Nanobody variants against a Mucilaginibacter DNA-binding protein

The starting design is a 113-residue nanobody that sits with all three of its CDR loops against a DNA-binding protein from Mucilaginibacter. All structures and outcomes described here are computed, and none has been measured in an experiment.

The target sequence, which may be one domain of the protein, is: MENLLSAHQLRTIVRQAAELGAIIALIRTGKLPPYLKKREAYRRYGRRYIEQLLASGELSIRSDGNNSAAWRIDRIEIEAIVRGLEIWRQL

The starting nanobody is: DVQLVESGGGLVQPGGSLRLSCAASESTLIFYTIAWYRQGPGEQRELVAVISASGGIDYADSVKGRFTISRDNAKNMVYLLMSNLRPEDTAVYYCNRRNYGPWGQGTQVTVSS

Predicted starting complex, target first:
Amino acid sequence: MENLLSAHQLRTIVRQAAELGAIIALIRTGKLPPYLKKREAYRRYGRRYIEQLLASGELSIRSDGNNSAAWRIDRIEIEAIVRGLEIWRQL
Amino acid sequence: DVQLVESGGGLVQPGGSLRLSCAASESTLIFYTIAWYRQGPGEQRELVAVISASGGIDYADSVKGRFTISRDNAKNMVYLLMSNLRPEDTAVYYCNRRNYGPWGQGTQVTVSS
């Protein structure tokens, strides 16, 4: 049995990929910070979800070598996870 | 699951250089934080270097200034350039998504006088 994508599903995939590509480009040109601090990550994506991703290892933290009390997450990494999940939901 | 394959190991003399490669067989690495680890005989696996999806880099103190981690997104590769190698760097080297997913076979690096 073939799994055919609807026009809506295809547009969702294209939109998610284009938005992620724009984020990557903004990071590489210095227009968007590449990392989110703990408080911003929790606010934007939800504390429970972020903690689940960290516990599973699917999402990595980066500690500040000059400030060991703080951690950050990579914006590309979390955005790829979230947008991949949104695509999955449309299938 | 992302299966990562290490290559580029070998026998080198102290002070020599070697470049390790990390490749994914059926998926892209460009969205992932990739780390190199090493495990010497009878030792626990230790973190050596990390490169984030956005390009941030961290090294273990023991290799700072001698090792360089990099990624080539067009080739879907992560590299570890090891310079000024010492006998203490002898180990099996692994790349992984920071302890996420299965470990590969690794690649042996032997530094002998």
């Amino acid at each position: 049995m073939e799994n055919l994508l609807s026009a809506h599903q295809l547009r969702t995939i294209v939109r998610q990929a284009a938005e992620l590509g724009a984020i990557i480009a903004l990071i590489r040109t210095g227009k968007l910070p590449p990392y989110l601090k703990k408080r911003e990550a929790y606010r934007r994506y939800g504390r429970r979800y972020i903690e689940q991703l960290l516990a599973s290892g699917e999402l990595s933290i980066r500690s500040d070598g000059n400030n060991s009390a703080a951690w950050r997450i990579d914006r590309i990494e979390i955005e790829a996870i979230v947008r991949g999940l949104e695509i999955w939901r449309q299938l | 699951d992302v299966q990562l394959v290490e290559s580029g190991g070998g026998l080198v003399q102290p002070g020599g250089s070697l470049r390790l490669s990390c490749a994914a067989s059926e998926s892209t690495l460009i969205f992932y934080t990739i780390a190199w680890y090493r495990q010497g005989p009878g030792e626990q696996r230790e973190l050596v270097a990390v490169i984030s999806a956005s390009g941030g880099i961290d090294y273990a103190d023991s290799v700072k200034g001698r090792f360089t981690i990099s990624r080539d997104n067009a080739k879907n590769m992560v590299y570890l350039l090891m310079s000024n190698l010492r006998p203490e760097d002898t180990a099996v080297y692994y790349c992984n998504r920071r302890n996420y997913g299965p470990w590969g076979q690794g690649t042996q690096v032997t530094v002998s006088s």

Numbering runs sequentially along each chain rather than by an antibody scheme. In CDR1, Phe31 lies against the target's helical residues Leu20 and Ala80, while Thr33 rests on target Ser60 and hydrogen-bonds to Glu77. In CDR2, Ser52, Ser54 and the Ala53 backbone hydrogen-bond to target Asp74, on a strand. Ser52 and the Gly56 backbone bond to target Tyr35, and the binder's Asp58 forms a salt bridge with target Arg62. From CDR3, Arg98 bonds to the backbone of target Ile61, and Tyr100 covers target Ser56, Gly57 and Glu58. Each variant is compared with the parent sequence, meaning the best design up to that point.

Phe31→Tyr with Tyr32→Ile, both in CDR1, makes the nanobody less likely to bind, by the model. Tyr31 keeps the contacts with target Leu20 and Ala80, and position 32 only grazes Glu77 before and after. Elsewhere, Tyr100 loses target Ser56 and Glu58. A hydroxyl may be unwelcome on the nonpolar patch, but the two changes cannot be separated.

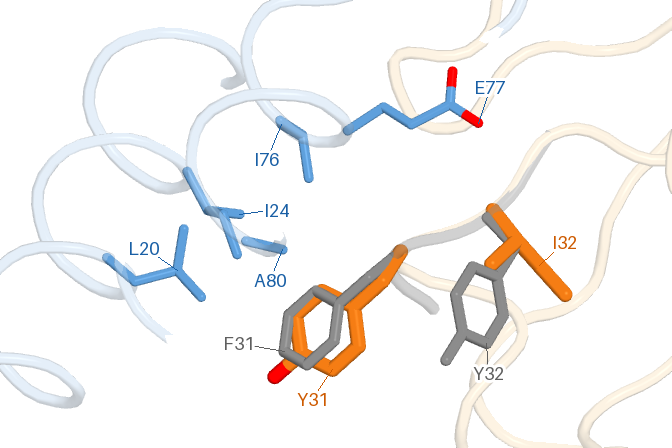
Phe31→Tyr and Tyr32→Ile near target Leu20, Glu77 and Ala80, with old side chains in gray, new ones in orange and target residues in blue. Only one of the repeated predictions is pictured each time, with dashes for its possible hydrogen bonds; only those that persist from model to model count as bonds in the text.

Ile30→Arg, also in CDR1, leaves the predicted chance of binding about the same. The isoleucine hardly reaches target Ile76, whereas the longer arginine lies against Ile24, and the binder's Ser54 gains contact with Tyr35. These additions bring no clear benefit, and the parent sequence stays.

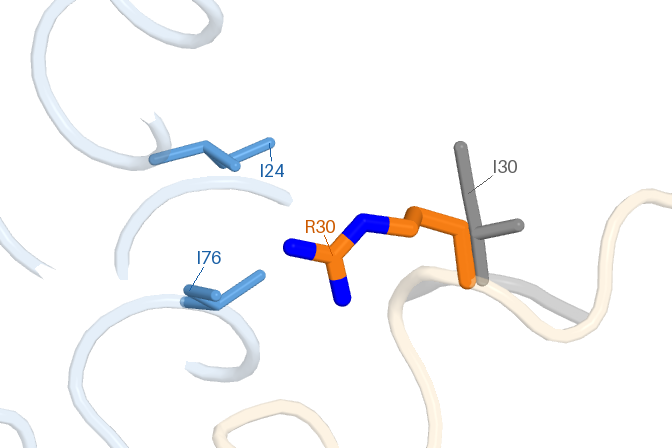
Ile30→Arg beside target Ile24 and Ile76.

With Ala53→Pro in CDR2, the model finds binding more likely. Alanine touches target Ile76 and bonds to Asp74 through its backbone. Proline has no amide hydrogen to donate, but its ring fits against Asp74, Ile76 and Glu77. Thr33 gains a backbone hydrogen bond to target Glu77, while Tyr100 loses target Ser56. A closer fit and a stiffer loop probably outweigh the losses. This variant becomes the parent sequence.

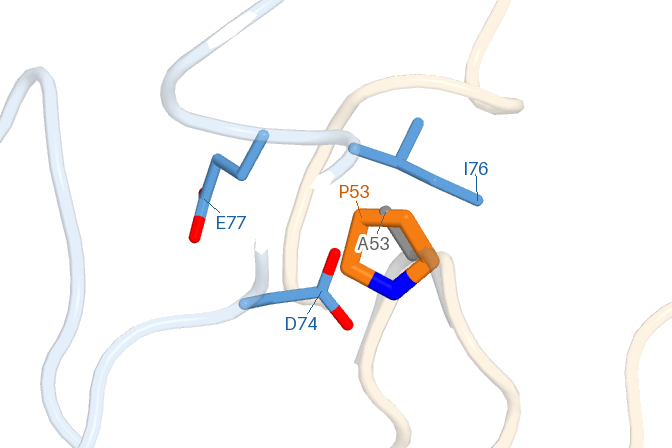
Ala53→Pro against target Asp74, Ile76 and Glu77.

Pro53→Lys with Gly56→Leu is far less likely to bind, by the model, which cannot place the nanobody reliably. The parent has the proline seated on target Asp74, Ile76 and Glu77 and the glycine backbone bonded to Tyr35. Both replacements are larger, and either could crowd CDR2 off the surface.

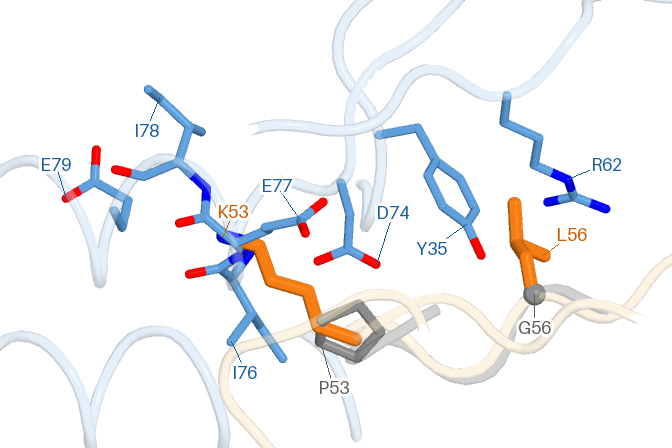
Pro53→Lys and Gly56→Leu laid onto the parent's pose, near target Tyr35, Asp74, Ile76 and Glu77.

Ser54→Arg in CDR2 makes predicted binding far less likely, and no dependable arrangement of the complex emerges. The serine nestles against target Pro34 and Tyr35 and bonds to Asp74 through both backbone and hydroxyl. Arginine could in principle pair with an aspartate, but there seems to be too little room here.

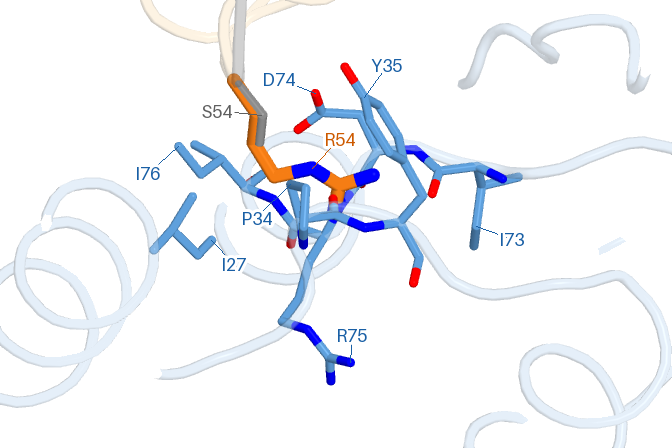
Ser54→Arg laid onto the parent's pose, among target Pro34, Tyr35 and Asp74.

After Arg98→Gln in CDR3, the nanobody is about as likely to bind as before, by the model. In the parent, Arg98 now makes a backbone hydrogen bond to target Ser60, and glutamine simply rests against that residue. The positive charge appears dispensable, but the change is not adopted.

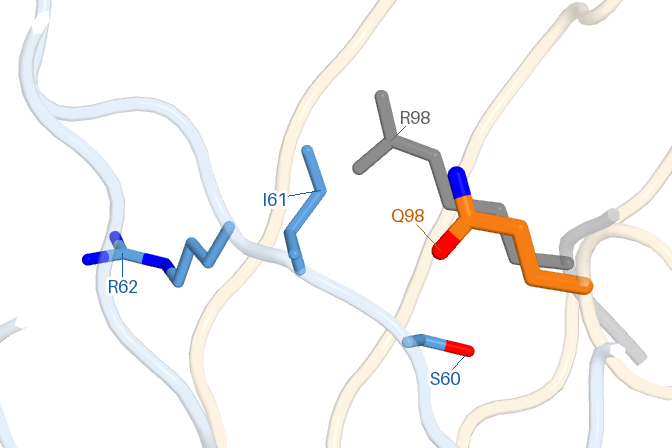
Arg98→Gln beside target Ser60, Ile61 and Arg62.

Thr33→Asp with Ser52→Phe gives a variant that the model rates far less likely to bind and cannot position with confidence. The parent's Thr33 bonds to target Glu77, and its Ser52 to Tyr35 and Asp74. Aspartate would set a negative charge next to Glu77, while phenylalanine trades a hydroxyl for a bulky ring. This pair alone cannot show which matters.

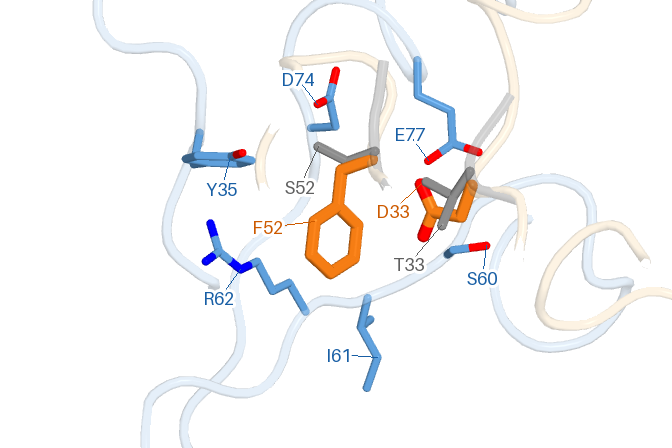
Thr33→Asp and Ser52→Phe laid onto the parent's pose, near target Tyr35, Asp74 and Glu77.

Ser54→Ala lowers the modelled likelihood of binding. Alanine keeps the contact with target Pro34 and the backbone bond to Asp74, but loses the side-chain bond to Asp74 and the contact with Tyr35. Small size seems enough to preserve the pose, with the hydroxyl adding something useful of its own.

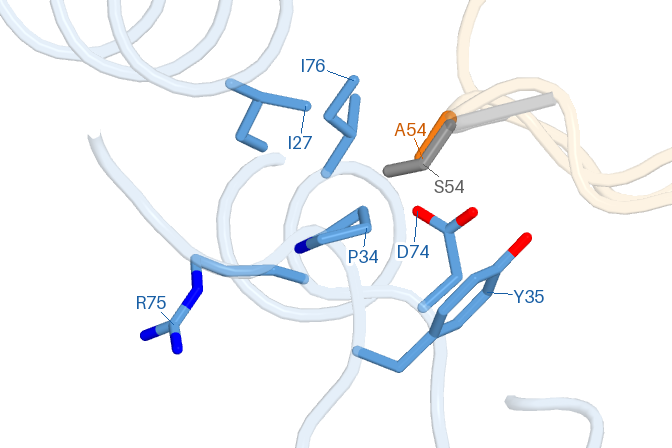
Ser54→Ala beside target Pro34, Tyr35 and Asp74.

Pro53→Leu together with Gly56→Met is much less likely to bind, by the model, and its placement is uncertain. The change gives up the ring that fits target Asp74, Ile76 and Glu77 and adds a side chain where the backbone meets Tyr35. Both new residues are nonpolar, which suggests a problem of size or loop shape.

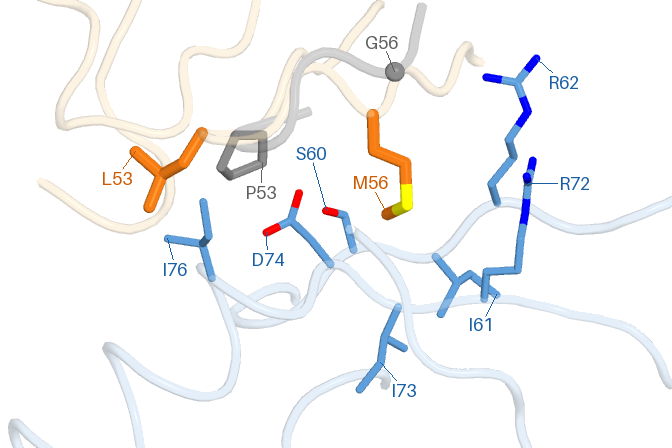
Pro53→Leu and Gly56→Met, shown with target Arg62, Asp74 and Ile76.

For Ser54→Asn with Asp58→Tyr, predicted binding is far less likely, with no trustworthy pose. Asparagine can form hydrogen bonds but is larger than the serine that fits beside target Asp74. Tyrosine cannot reproduce the salt bridge from the binder's Asp58 to target Arg62. Either could account for the result.

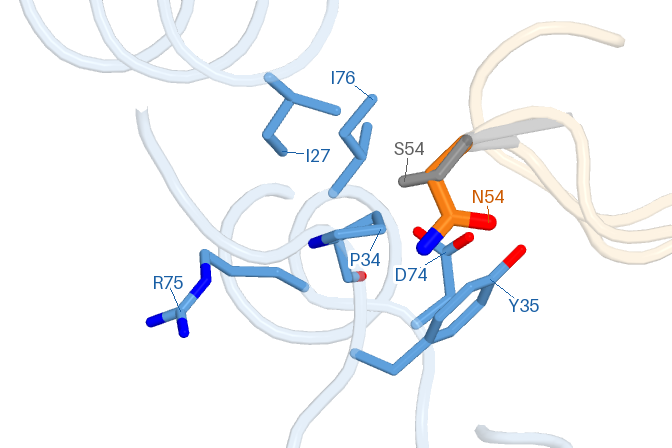
Ser54→Asn laid onto the parent's pose, near target Pro34, Tyr35 and Asp74.

Gly56→Glu in CDR2 leaves the nanobody less likely to bind, by the model. The glutamate forms salt bridges with target Arg62 and Arg72, but the backbone bond to Tyr35 disappears, as does the bridge from the binder's Asp58 to Arg62. The new charge pairs appear to displace existing interactions that are worth more.

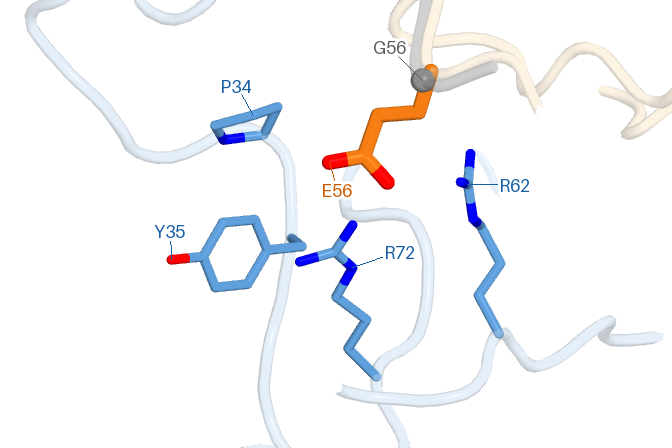
Gly56→Glu near target Tyr35, Arg62 and Arg72.

Reversing a CDR3 charge with Arg98→Glu makes binding neither more nor less likely in the model. The backbone bond to target Ser60 gives way to a side-chain bond and a salt bridge with Arg62, while the binder's Ser52 loses its bond to Tyr35. Gains and losses may cancel, and the parent sequence is retained.

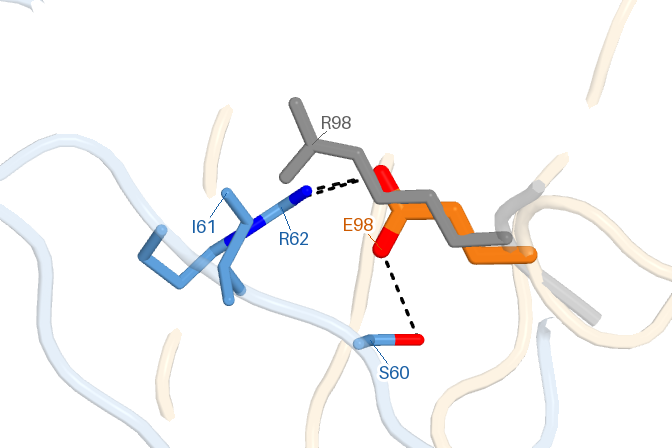
Arg98→Glu beside target Ser60 and Arg62.

Ser54→Lys with Tyr100→Thr is predicted to be far less likely to bind, and the model settles on no reliable complex. Lysine replaces the hydroxyl bonded to target Asp74 with a long charged chain, and threonine removes the ring that rests on Gly57. The resemblance to Ser54→Arg suggests crowding at position 54, though the CDR3 change may contribute.

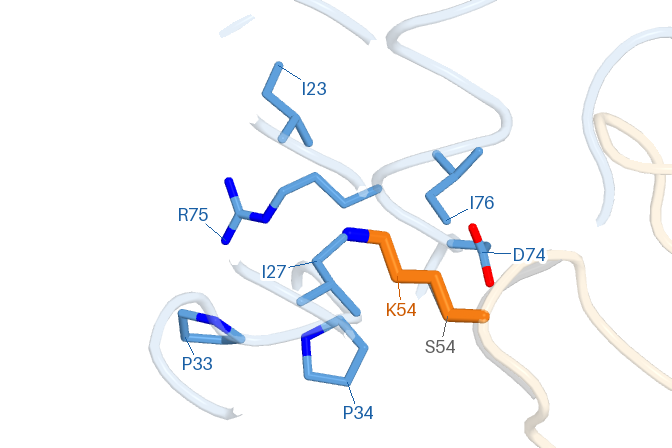
Ser54→Lys laid onto the parent's pose, near target Ile27, Pro34 and Asp74.

Combining Thr33→Phe and Pro53→Arg makes binding much less likely, by the model, and leaves the docking unresolved. Both original residues are compact and touch target Glu77. Phenylalanine cannot supply the threonine's side-chain bond, and arginine may be too long for the proline's seat, despite the acidic residues around it.

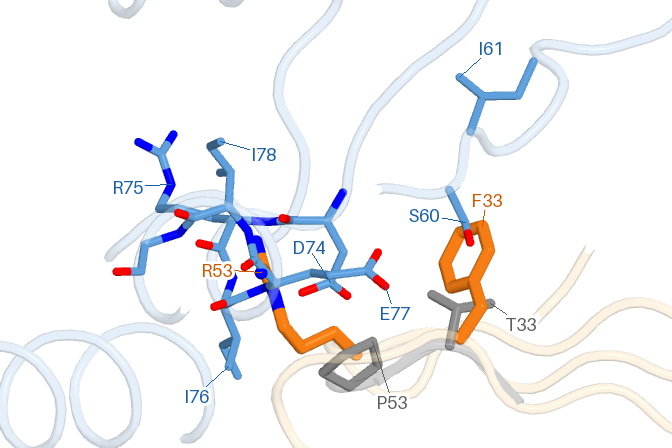
Thr33→Phe and Pro53→Arg laid onto the parent's pose, near target Ser60, Asp74 and Glu77.

The model finds Thr33→Ser with Asp58→Gly far less likely to bind, with no convincing placement. Serine retains a hydroxyl for target Glu77 but lacks the methyl group that may help threonine rest on Ser60. Glycine removes the charge that pairs with Arg62 and could loosen the backbone. Their separate effects are unknown.

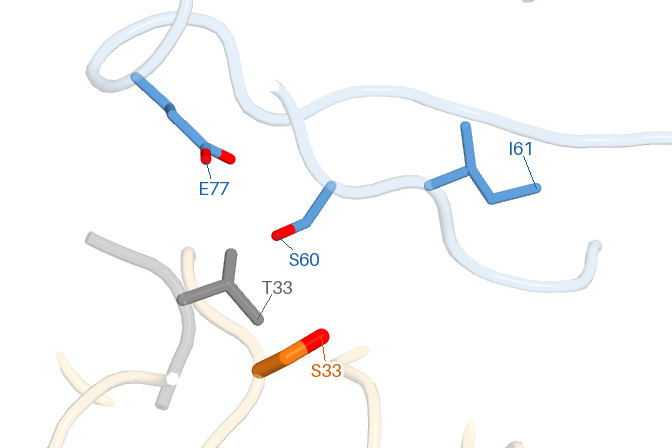
Thr33→Ser with target Ser60, Ile61 and Glu77.

Ser54→Lys with Tyr100→Ser is far less likely to bind, by the model, and its position on the target is unclear. The hydroxyl bond to target Asp74 and the ring over Gly57 are both removed. Since lysine accompanies both replacements of Tyr100, neither variant shows how much that tyrosine matters.

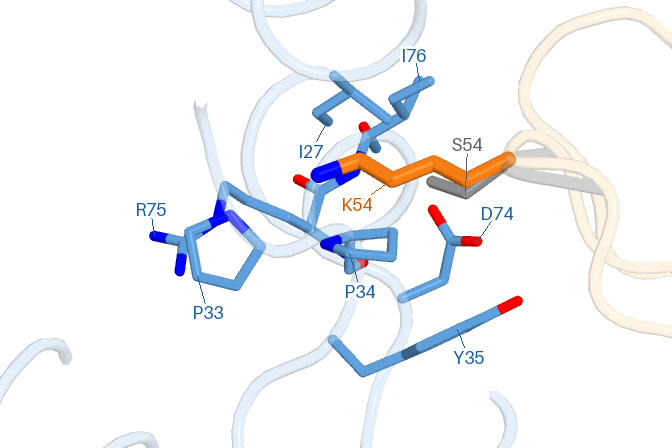
Ser54→Lys laid onto the parent's pose, near target Pro34, Tyr35 and Asp74.

Ser52→Tyr with Ser54→Phe sharply reduces the predicted likelihood of binding, and no credible pose remains. Both serines bond to target Asp74 in the parent, and both become large rings. Phe54 would fit the pattern of poorly tolerated bulk at that position, while Tyr52 cannot be judged separately.

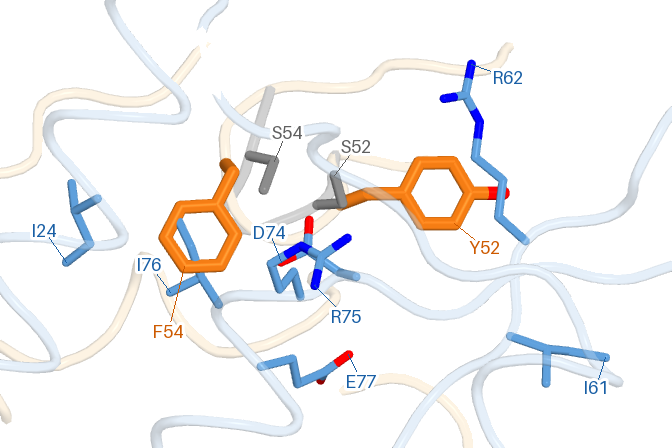
Ser52→Tyr and Ser54→Phe laid onto the parent's pose, near target Arg62, Asp74 and Ile76.

Ser52→Phe with Arg98→Gln is more likely to bind, by the model. Position 52 gives up its hydrogen bonds to target Tyr35 and Asp74, and the ring instead spreads across Tyr35, Ile61, Arg62 and Asp74. Gln98 rests on target Ser60. Because Arg98→Gln alone makes little difference, the gain probably comes from the ring filling this space, although it may depend on the pairing. The result also points to Asp33 as the likelier problem in the earlier Phe52 variant. Both changes enter the parent sequence.

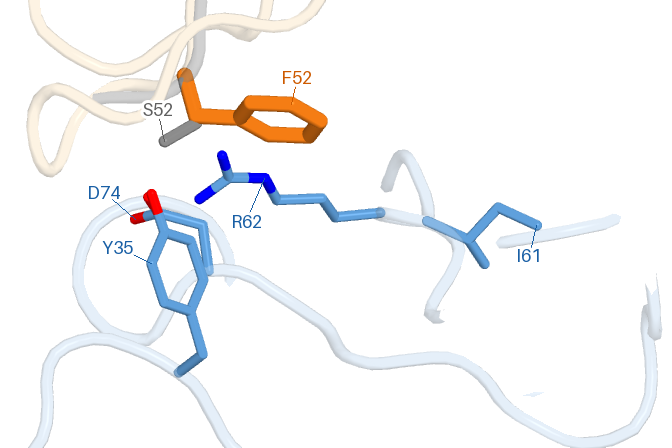
Ser52→Phe against target Tyr35, Ile61, Arg62 and Asp74.

Phe31→Ala in CDR1 makes the nanobody far less likely to bind, by the model. The parent's ring covers target Leu20, Ile76 and Ala80, whereas alanine only brushes Ile76, Glu77 and Ala80. Burial of this nonpolar patch appears to be a major part of the interface, and Phe31 stays.

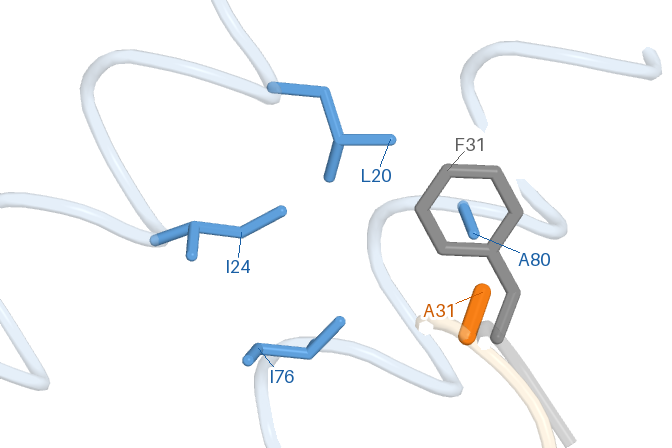
Phe31→Ala near target Leu20, Ile76 and Ala80.

The best design overall carries Ser52→Phe, Ala53→Pro and Arg98→Gln. By the model it is far more likely to bind than the starting design, although confidence in its interface is only moderate.

Its sequence is: DVQLVESGGGLVQPGGSLRLSCAASESTLIFYTIAWYRQGPGEQRELVAVIFPSGGIDYADSVKGRFTISRDNAKNMVYLLMSNLRPEDTAVYYCNRQNYGPWGQGTQVTVSS

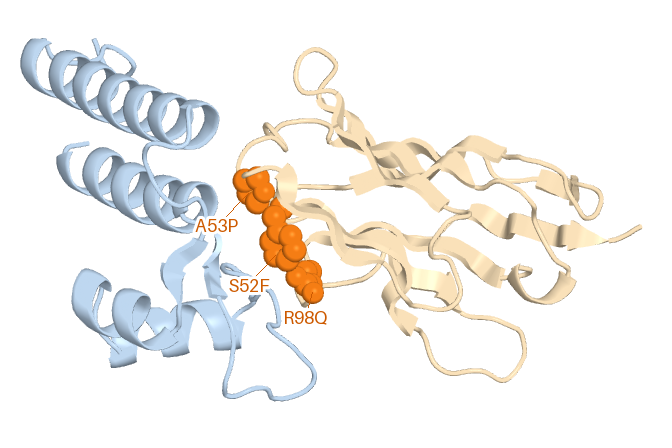
The final complex, with the target in pale blue, the nanobody in pale orange and the side chains that differ from the start as orange spheres.

The predictions favor nonpolar rings arranged around a few well-placed polar groups. On the binder, Phe31 covers the helical patch of target Leu20, Ile76 and Ala80, Phe52 fills the space by Tyr35, Ile61 and Arg62, and Pro53 fits against Asp74, Ile76 and Glu77. Position 54 does best as a small hydrogen-bond donor to target Asp74, namely serine, and position 56 as glycine with its backbone bonded to Tyr35. Thr33, bonded to target Glu77, and the binder's Asp58, paired with Arg62, also look worth keeping, though they are only ever changed alongside other residues. Positions 30 and 98 tolerate the replacements tried.

The predictions disfavor trimming the ring at 31, adding bulk at 54, enlarging 53 and 56 together, and probably placing an acid at 33 beside target Glu77. They give no reward for new salt bridges that come at the cost of existing contacts.